# Side-chain edits in a minibinder against methionyl-tRNA formyltransferase

An arginine, the first of an adjacent pair in a surface loop, offers its positive charge to the binder at this site on methionyl-tRNA formyltransferase from Atopobiaceae. The enzyme formylates the methionine carried by initiator tRNA. The binder is a 65-residue miniprotein, and each round edits the best design so far. All structures and outcomes here are computed predictions, not laboratory measurements.

Target sequence: MRVVFMGTPDFAVPSLDVLADGHELPLVVTRPDAVRGRGRTLAPSPVKAAALRRGIPVVEARRVTPDLVQAVRDARPDLVAVAAFGAILPDELLALPPRGCVNVHASLLPRWRGAAPIQRALMAGDERVGVSIMRLVHDLDAGAYCRQAPLPVGDLGAAELTRRLGELGARELAGALDDLAAGTIDWVEQDEALVTFAPKVEKAEMLLLPAYPARRNLSLVRASLDAAPARCRIAGQGVRVLAARPCAAADAPLAAGDVVVSKGRLLVGCADGALELLRVKPDGRCEMDAAAWARGLRNDLSWDAC

Starting binder sequence: MSKTERLLNKAFRRYLLVYGITGEEEDEEDAQFYLNFIVKDMKKKGINLTEEEVRKLYKKFKKSQ

Backbone model:
């Protein structure tokens, strides 16, 4: 098949790669270069970089204009495949390919329609996440799905789950295109009674609070990504918390807001329980072991929201 | 909530999902493009709002998020 691929972040790269291995990709559409990483320099999207390494033509767009629709039409796709592109597809584009448009969505639909399914699943304490390969329709994430694959959360965080779900989504997308070609694809309409929504996670939602139970603060740490990092202030210093675990029952109870540095461990007290911090990124510094950072902390060991 | 407010909030929420997906900040050129699109879409539904009115309502909606 001729497939036009639309995607932007690392999540989308495995889908690009699997499609390029099995199909003809006349065009990749991705968002423009943006400030990425710590250096604050303009960089190509992960999808652009992957497409250029494969010699696939790239068009950059932050929105689907009539000129972009014409570029897609000129590529004569049988299908448009989307993974985390980040723009609304107009009805003209949705109707353009004879086989339609499909999307790799990082949830088990109808649960978690929207922008942040992985983070919202973690914040809600879901035990499983997954992917759905779905038809794109006018309403966002409302189309029928043809394939789903679950993935247990275990003790994983948002970054690792995003990586694994990108790989899982790529495999399910390849299978969906095989089913489409064989005429064996089966579309399941979403049950509207079971729909839940995953709106964008705002930075203010990700502030860790001593007033929260330890399990809630841990869920925020696990849901942390660069765009909405789990943050607090420890001994007056702003810090991102990248990894944490519950304190063992044998540890002395900490009051909410207390900080203890003992036996190579950094502990923070919550409303119900405590957390051991494992990895942190102090403001203005690189990611490091919490224990290593803790050795430099001064008197007045307490923590609060930034 | 009025029918007009419900339709506008749905359209504003759909537009903001763009930035939720990528984590990028809202760009003024994109705002101009999508708000003009929303003006046209509301007009097709019999709701005549100027671009200025839609922009004012969008700012109110965004602040309430």
């Amino acid at each position: 098949m001729r497939v036009v691929f639309m995607g932007t972040p690392d999540f989308a790269v495995p889908s690009l790669d699997v499609l390029a291995d099995g199909h003809e990709l006349p065009l990749v559409v991705t968002r423009p270069d943006a400030v990425r990483g710590r250096g604050r320099t303009l960089a190509p999207s992960p999808v652009k970089a992957a497409a250029l390494r494969r010699g696939i033509p790239v068009v950059e767009a932050r929105r689907v204009t009539p000129d972009l629709v014409q570029a897609v039409r000129d590529a004569r796709p049988d299908l448009v495949a989307v993974a985390a592109f980040g723009a609304i597809l107009p009805d003209e584009l949705l109707a353009l390919p004879p086989r339609g448009c499909v999307n790799v969505h990082a949830s088990l639909l109808p649960r978690w329609r929207g922008a942040a399914p992985i983070q919202r699943a973690l914040m809600a304490g879901d035990e499983r996440v997954g992917v759905s390969i779905m038809r794109l329709v006018h309403d966002l994430d409302a189309g029928a799905y043809c394939r789903q694959a679950p993935l247990p959360v275990g003790d994983l965080g948002a970054a690792e789950l995003t990586r694994r779900l990108g790989e899982l989504g790529a495999r399910e997308l390849a299978g969906a295109l095989d089913d489409l070609a064989a005429g064996t694809i089966d579309w399941v309409e979403q049950d509207e009674a079971l729909v839940t929504f995953a709106p964008k996670v705002e930075k203010a939602e990700m502030l860790l609070l001593p007033a929260y139970p330890a399990r809630r603060n841990l869920s925020l740490v696990r849901a942390s990504l660069d765009a909405a990092p789990a943050r607090c202030r420890i001994a007056g210093q702003g810090v991102r918390v990248l990894a944490a675990r519950p304190c063992a029952a044998a540890d002395a109870p900490l009051a909410a807001g207390d900080v203890v540095v003992s036996k190579g461990r950094l502990l923070v007290g919550c409303a119900d329980g405590a957390l051991e911090l494992l990895r942190v990124k102090p403001d203005g510094r690189c990611e490091m072991d919490a224990a290593a950072w803790a050795r430099g902390l001064r008197n007045d060991l307490s923590w609060d929201a930034c | 909530m009025s029918k007009t407010e419900r339709l506008l909030n749905k359209a504003f929420r759909r537009y903001l999902l763009v930035y939720g997906i990528t984590g990028e900040e809202e760009d003024e050129e994109d705002a101009q493009f999508y708000l003009n699109f929303i003006v046209k879409d509301m007009k097709k539904k019999g709701i005549n709002l100027t671009e200025e009115e839609v922009r004012k309502l969008y700012k109110k909606f965004k602040k309430s998020q």

In the starting model, the binder's first helix lays Arg14, Leu17, Val18 and Ile21 across the target loops that carry Gly86, Ile88, Ala115 and His138. The binder's Glu24, Asp27 and Asp30 face a basic patch made of target Arg31, Arg62 and Arg63. Further along the second helix, binder Phe33 and Tyr34 rest against the edge of that patch.

## Round 1: E29K

Under E29K, the interface is predicted to become weaker. Binder Glu29, in the second helix, only grazes target Arg63, and the lysine variant cannot be placed reliably on the target. Reversing a charge near the arginines plausibly introduces repulsion, even with little direct contact. The edit is dropped.

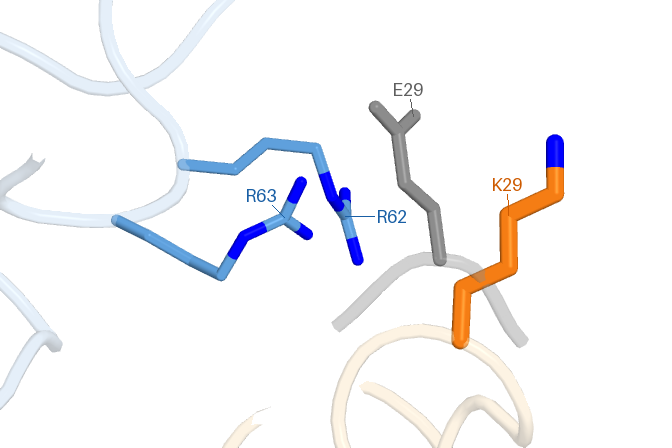
E29K is shown near target Arg62 and Arg63, with the old side chain gray, the new one orange and target residues blue. In every panel, a dashed line is a polar contact in that particular model; the text counts only contacts that most of the models share.

## Round 2: T22E + D30R

For the binder carrying T22E + D30R, predicted association is disfavored relative to the best design so far. Binder Thr22 ends the first helix against target Arg31, while binder Asp30 forms salt bridges with Arg31, Arg62 and Arg63. The variant has no dependable bound model. An arginine facing arginines is a likely liability, although its effect cannot be separated from that of T22E. Neither edit is kept.

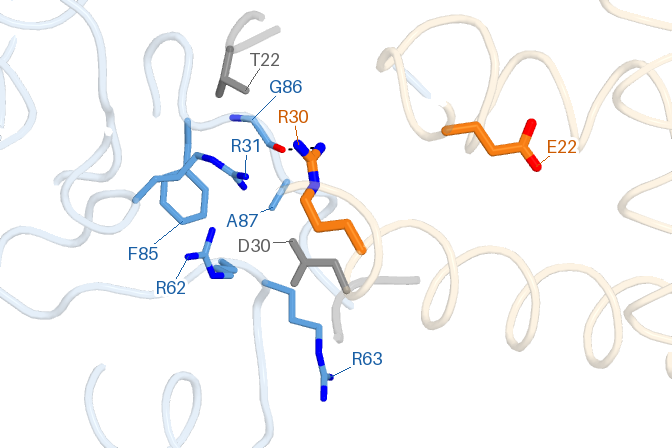
D30R and T22E are shown with target Arg31, Arg62, Arg63 and Phe85 to Ala87.

## Round 3: K10E + F33M

With K10E + F33M, the binder is expected to bind less tightly. Binder Lys10, in the first helix, lies at the fringe of target Asp139, and binder Phe33 rests on target Arg63 and Thr65. Glutamate could repel the aspartate, and flexible methionine lacks the flat face of the ring. The variant's contacts are uncertain, so either could be responsible, and both are discarded.

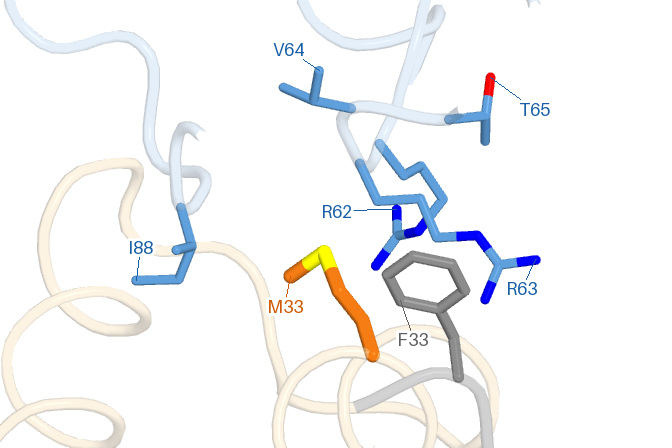
F33M is shown with target Arg62 to Thr65 and Ile88.

## Round 4: D30A

Under D30A, the modelled interface weakens. Alanine removes the binder carboxylate that pairs with target Arg31, Arg62 and Arg63, and no clear binding arrangement remains. Because the edit stands alone, it shows that Asp30 matters to the prediction, most probably by complementing the charge of the patch. The aspartate stays.

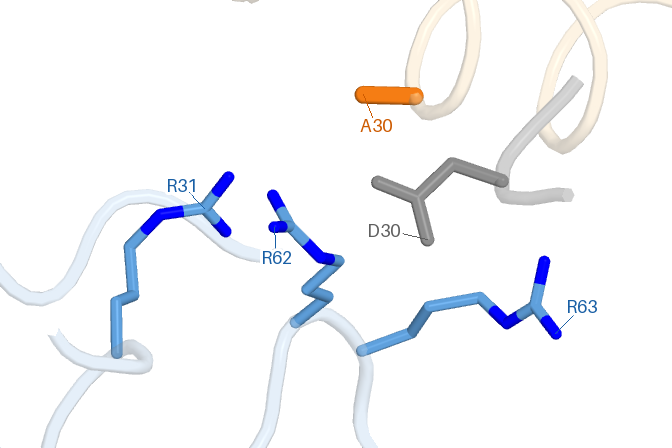
D30A is shown with target Arg31, Arg62 and Arg63.

## Round 5: L17K + I21V + E29D

For the binder carrying L17K + I21V + E29D, association is computed to be less favorable. Binder Leu17 contacts target Gly114, Ala115 and Leu140, and binder Ile21 fits against Ala84, Gly86 and Ala115. Lysine brings charge to this uncharged surface, valine has less reach than isoleucine, and aspartate shortens the marginal binder Glu29. Without a trustworthy placement these costs remain conjectures. The set is rejected.

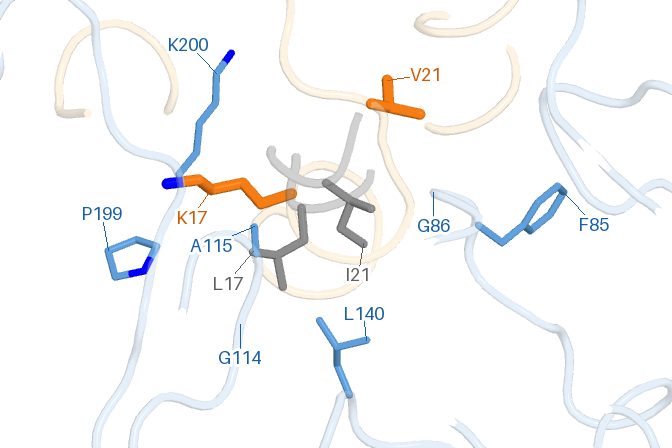
L17K and I21V, laid onto the earlier design's pose, are shown with target Gly86, Gly114, Ala115 and Leu140.

## Round 6: Y19W + E29Q

With Y19W + E29Q, binding is expected to loosen. Both binder positions are peripheral: Tyr19 brushes target Arg31 and Lys200, and Glu29 brushes Arg63. Such slight contacts do not explain the result, and the new ones are unresolved. Added bulk or lost negative charge might contribute. Neither edit goes forward.

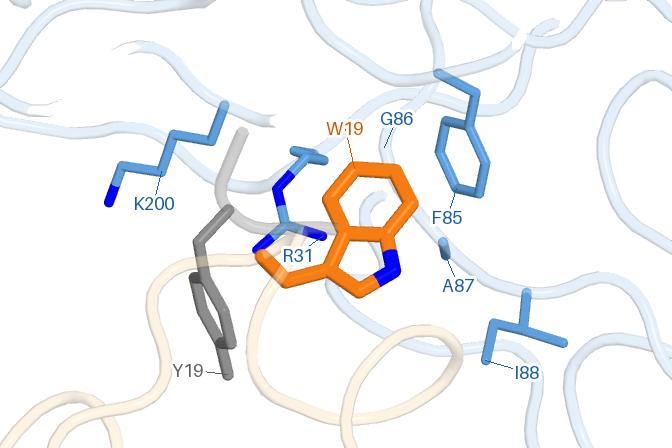
Y19W, laid onto the earlier design's pose, is shown with target Arg31, Phe85 to Ile88 and Lys200.

## Round 7: G20A + F33L

Under G20A + F33L, the predicted interface becomes weaker. Binder Gly20 skims target Ala115 and Lys200, where an added methyl might crowd the approach. Leucine preserves the hydrophobicity of binder Phe33 but removes the ring lying on target Arg63 and Thr65. Together with round 3, this suggests a preference for an aromatic residue, though neither round isolates it or yields a reliable complex. Both edits are dropped.

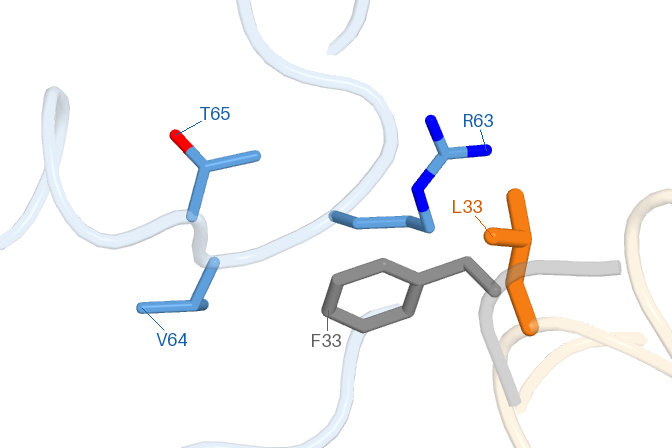
F33L is shown with target Arg63, Val64 and Thr65.

## Round 8: V18A + A31L

For the binder carrying V18A + A31L, modelled association is disfavored. Binder Val18 sits against target Gly86 and Ala87, whereas binder Ala31, in the second helix, has no lasting target contact. The pair trims one helix and adds bulk to the other, but the variant's position is uncertain and the contacts do not identify a cause. The starting design is retained.

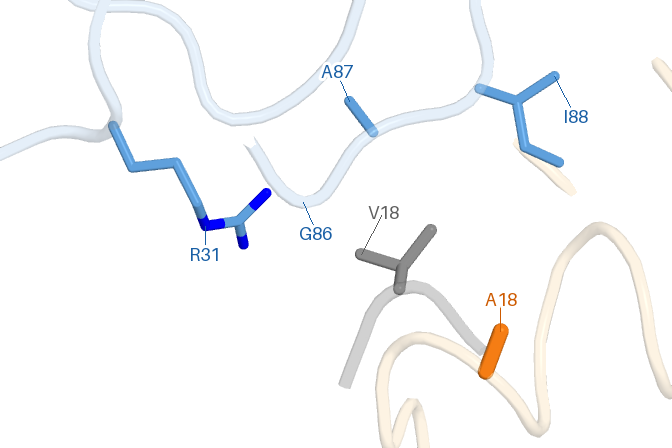
V18A, laid onto the earlier design's pose, is shown with target Arg31 and Gly86 to Ile88.

## Round 9: L17E + I21Y + T22N

With L17E + I21Y + T22N, the binder is expected to hold the target less tightly. A carboxylate replaces the leucine beside target Leu140, a large ring replaces the isoleucine against Ala84 and Gly86, and an amide replaces the threonine on Arg31. Burial of charge and crowding are both plausible, but no credible bound structure distinguishes them. The edits are set aside.

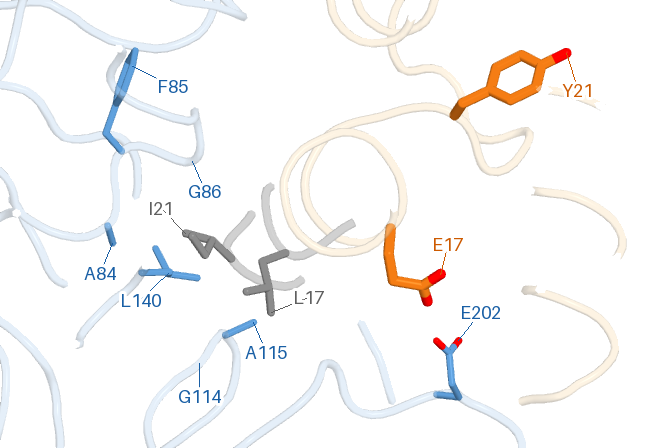
L17E and I21Y, laid onto the earlier design's pose, are shown with target Ala84 to Gly86, Gly114, Ala115 and Leu140.

## Round 10: G20H + I21K + D30E

Under G20H + I21K + D30E, the interface is computed to weaken. Histidine adds bulk near target Ala115 and Lys200, and lysine puts a charge where binder Ile21 makes nonpolar contact. Glutamate keeps the charge of binder Asp30 but changes its reach toward the target arginines. The variant does not settle convincingly, the loss cannot be assigned to one edit, and none is kept.

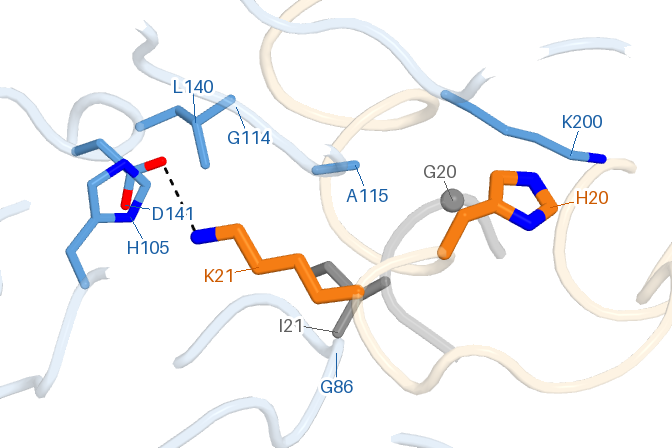
I21K and G20H are shown with target Gly86, His105, Ala115 and Lys200.

## Round 11: D27T

For the binder carrying D27T, predicted association is favored over the best design so far. Asp27, in the binder's connecting loop, forms a salt bridge with target Arg62, which threonine scarcely reaches. Elsewhere, binder Phe37 gains contact with target Pro90. This salt bridge is therefore dispensable in the model, and the altered loop may let the second helix seat better. D27T is carried forward.

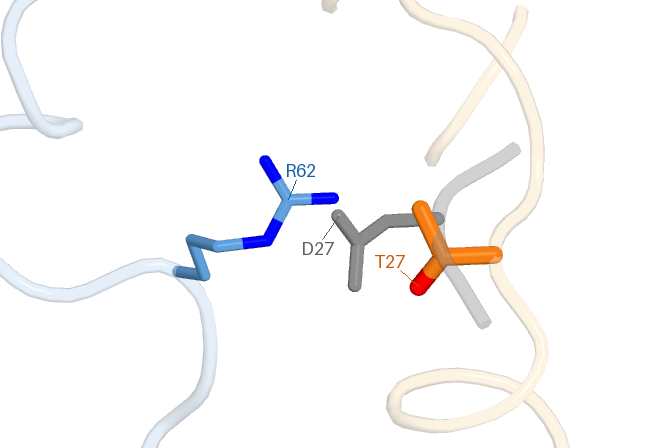
D27T is shown with target Arg62.

## Round 12: R14L + D30W + D41Q

With R14L + D30W + D41Q, the binder is expected to bind far less tightly. Binder Arg14 lies against target Ile88 and His138 and hydrogen-bonds to the histidine, including its backbone, which a leucine side chain cannot do. Tryptophan cannot replace the salt bridges from binder Asp30 to target Arg62 and Arg63, while binder Asp41 has only a glancing contact with His138 to lose. The first two edits are the likelier causes, although the new complex is undefined. All are rejected.

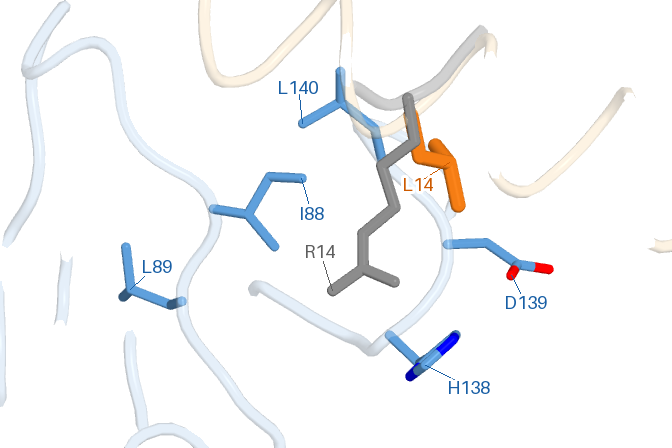
R14L, laid onto the earlier design's pose, is shown with target Ile88, Leu89 and His138 to Leu140.

## Round 13: V18A + D41E

Under V18A + D41E, the interface is predicted to become much stronger. Binder Val18 touches target Ala87 and Ile88, and alanine retains the Ile88 contact. In the binder's second helix, Glu41 hydrogen-bonds to target His138, presumably because it is a methylene longer than aspartate. Binder Leu17 also exchanges contact with target Ala115 for Phe197 and Pro199. V18A belongs to a losing pair in round 8, so its partner or background appears to matter. Both edits are adopted, with neither isolated.

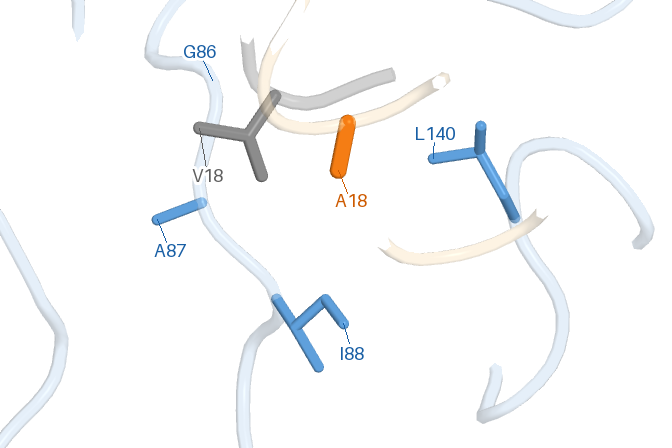
V18A is shown with target Gly86 to Ile88 and Leu140.

## Round 14: E24K + E29V + Y34W

For the binder carrying E24K + E29V + Y34W, computed association is strongly disfavored. Glu24, in the binder's loop, forms salt bridges with target Arg31 and Arg62. Lysine reverses that charge, valine removes another acid near Arg63, and tryptophan enlarges the binder ring resting on target Arg63 and Ile88. Electrostatic mismatch is a reasonable inference, but with no secure placement, crowding cannot be excluded. The set is discarded.

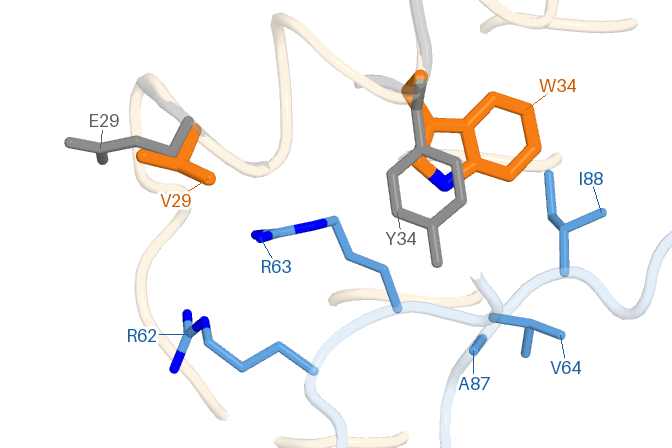
Y34W and E29V, laid onto the earlier design's pose, are shown with target Arg62 to Val64, Ala87 and Ile88.

## Round 15: R14L + E24M

With R14L + E24M, binding is expected to be far looser. The new nonpolar side chains can reproduce neither the hydrogen bonds from binder Arg14 to target His138 nor the salt bridges from binder Glu24 to target Arg31 and Arg62. The resulting complex is uncertain. Each position has now figured in two large losses, which suggests that their polar contacts matter, though neither is tested alone. The edits are not kept.

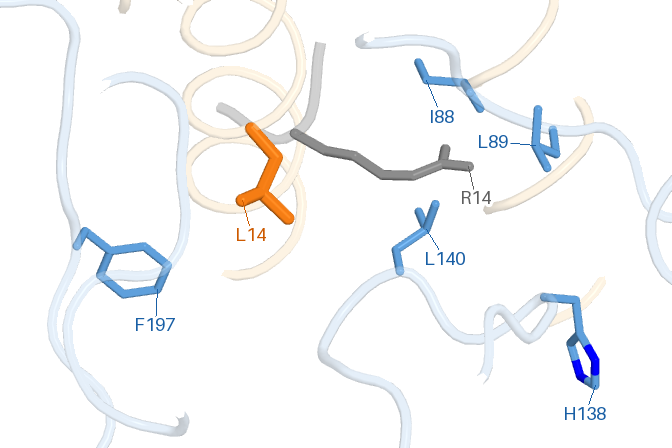
R14L is shown with target Ile88, Leu89, His138, Leu140 and Phe197.

## Round 16: A31L + I38F

Under A31L + I38F, the modelled interface strengthens. Neither of these second-helix positions has a persistent target contact beforehand. Binder Phe38 now reaches target Ile88, while Leu31 remains out of contact. Binder Tyr34 gains a hydrogen bond to the Ile88 backbone, and binder Ala18 and Asp30 settle against target Ala87 and Arg62 respectively, although Leu17 loses target Phe197. Better enclosure of Ile88 may explain the gain, but Leu31 could also act within the binder's fold. Both edits go forward.

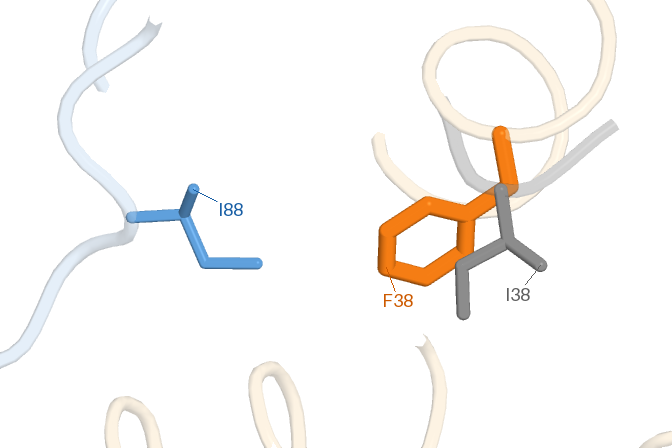
I38F is shown with target Ile88.

## Round 17: L16T + L17S + Y19I

For the binder carrying L16T + L17S + Y19I, association is predicted to be more favorable. Binder Leu17 rests on target Gly114 and Leu140; serine keeps the Leu140 contact and hydrogen-bonds to the backbone of target Ala115. Binder Ile19 gives up the tyrosine's hydrogen bond to target Arg62, and position 16 has no steady contact before or after. Binder Arg14 gains contact with Leu140, while Asp30 loses its packing against Arg62 but keeps the salt bridge. A small hydroxyl may suit the exposed loop backbone, though the credit belongs to the set, which is retained.

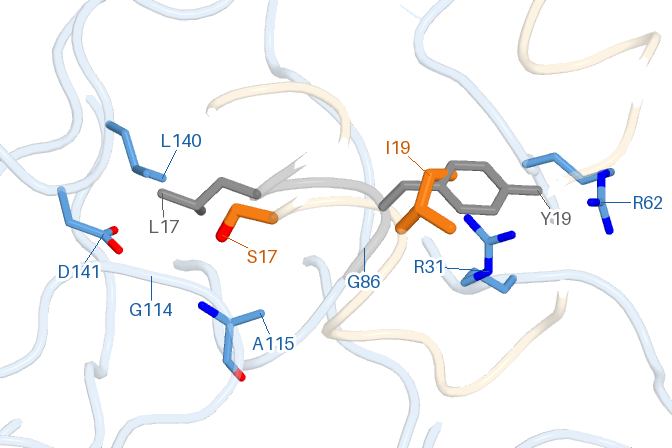
L17S and Y19I are shown with target Arg31, Arg62, Gly114, Ala115 and Leu140.

## The final design and the preferences of the site

The best design overall carries L16T + L17S + V18A + Y19I + D27T + A31L + I38F + D41E. Its interface is modelled with confidence and is predicted to be much stronger than that of the starting design.

Final binder sequence: MSKTERLLNKAFRRYTSAIGITGEEETEEDLQFYLNFFVKEMKKKGINLTEEEVRKLYKKFKKSQ

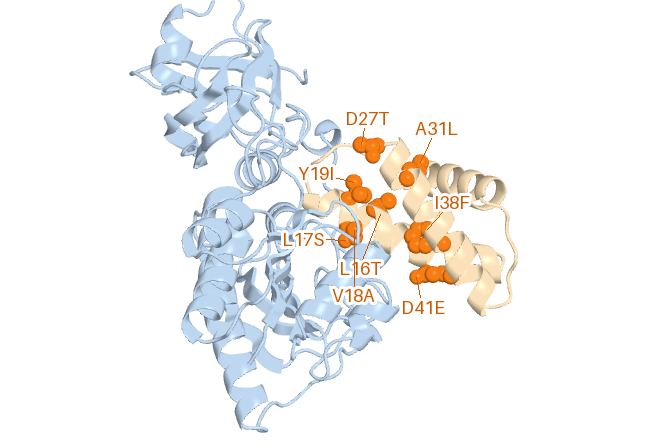
The whole final complex is shown with the target pale blue, the binder pale orange and side chains that differ from the start as orange spheres.

Along the binder's first helix, the predictions favor Arg14 for hydrogen bonding to target His138, small residues at 17 and 18 against the loops, and Ile21 over target Ala84, Gly86 and Ala115. Binder Lys10 pairs with target Asp139, and Thr22 rests on target Arg31 and Gly86. Opposite the target's arginines, they favor acids at binder positions 24 and 30, with the clearest evidence for Asp30, while threonine does better than aspartate at 27.

Along the second helix, the favored design presents an aromatic face: Phe33 on target Arg63 and Thr65, and Tyr34, Phe37 and Phe38 around target Ile88. Glutamate at binder position 41 accompanies the largest gain, although its hydrogen bond is not among the final contacts.

The predictions argue against positive charge at binder positions 24, 29 and 30, and against removing the Asp30 carboxylate. More tentatively, because the evidence comes from combined edits, they disfavor charge at 17, replacement of Ile21, loss of the ring at 33, and nonpolar substitutes for Arg14 or Glu24.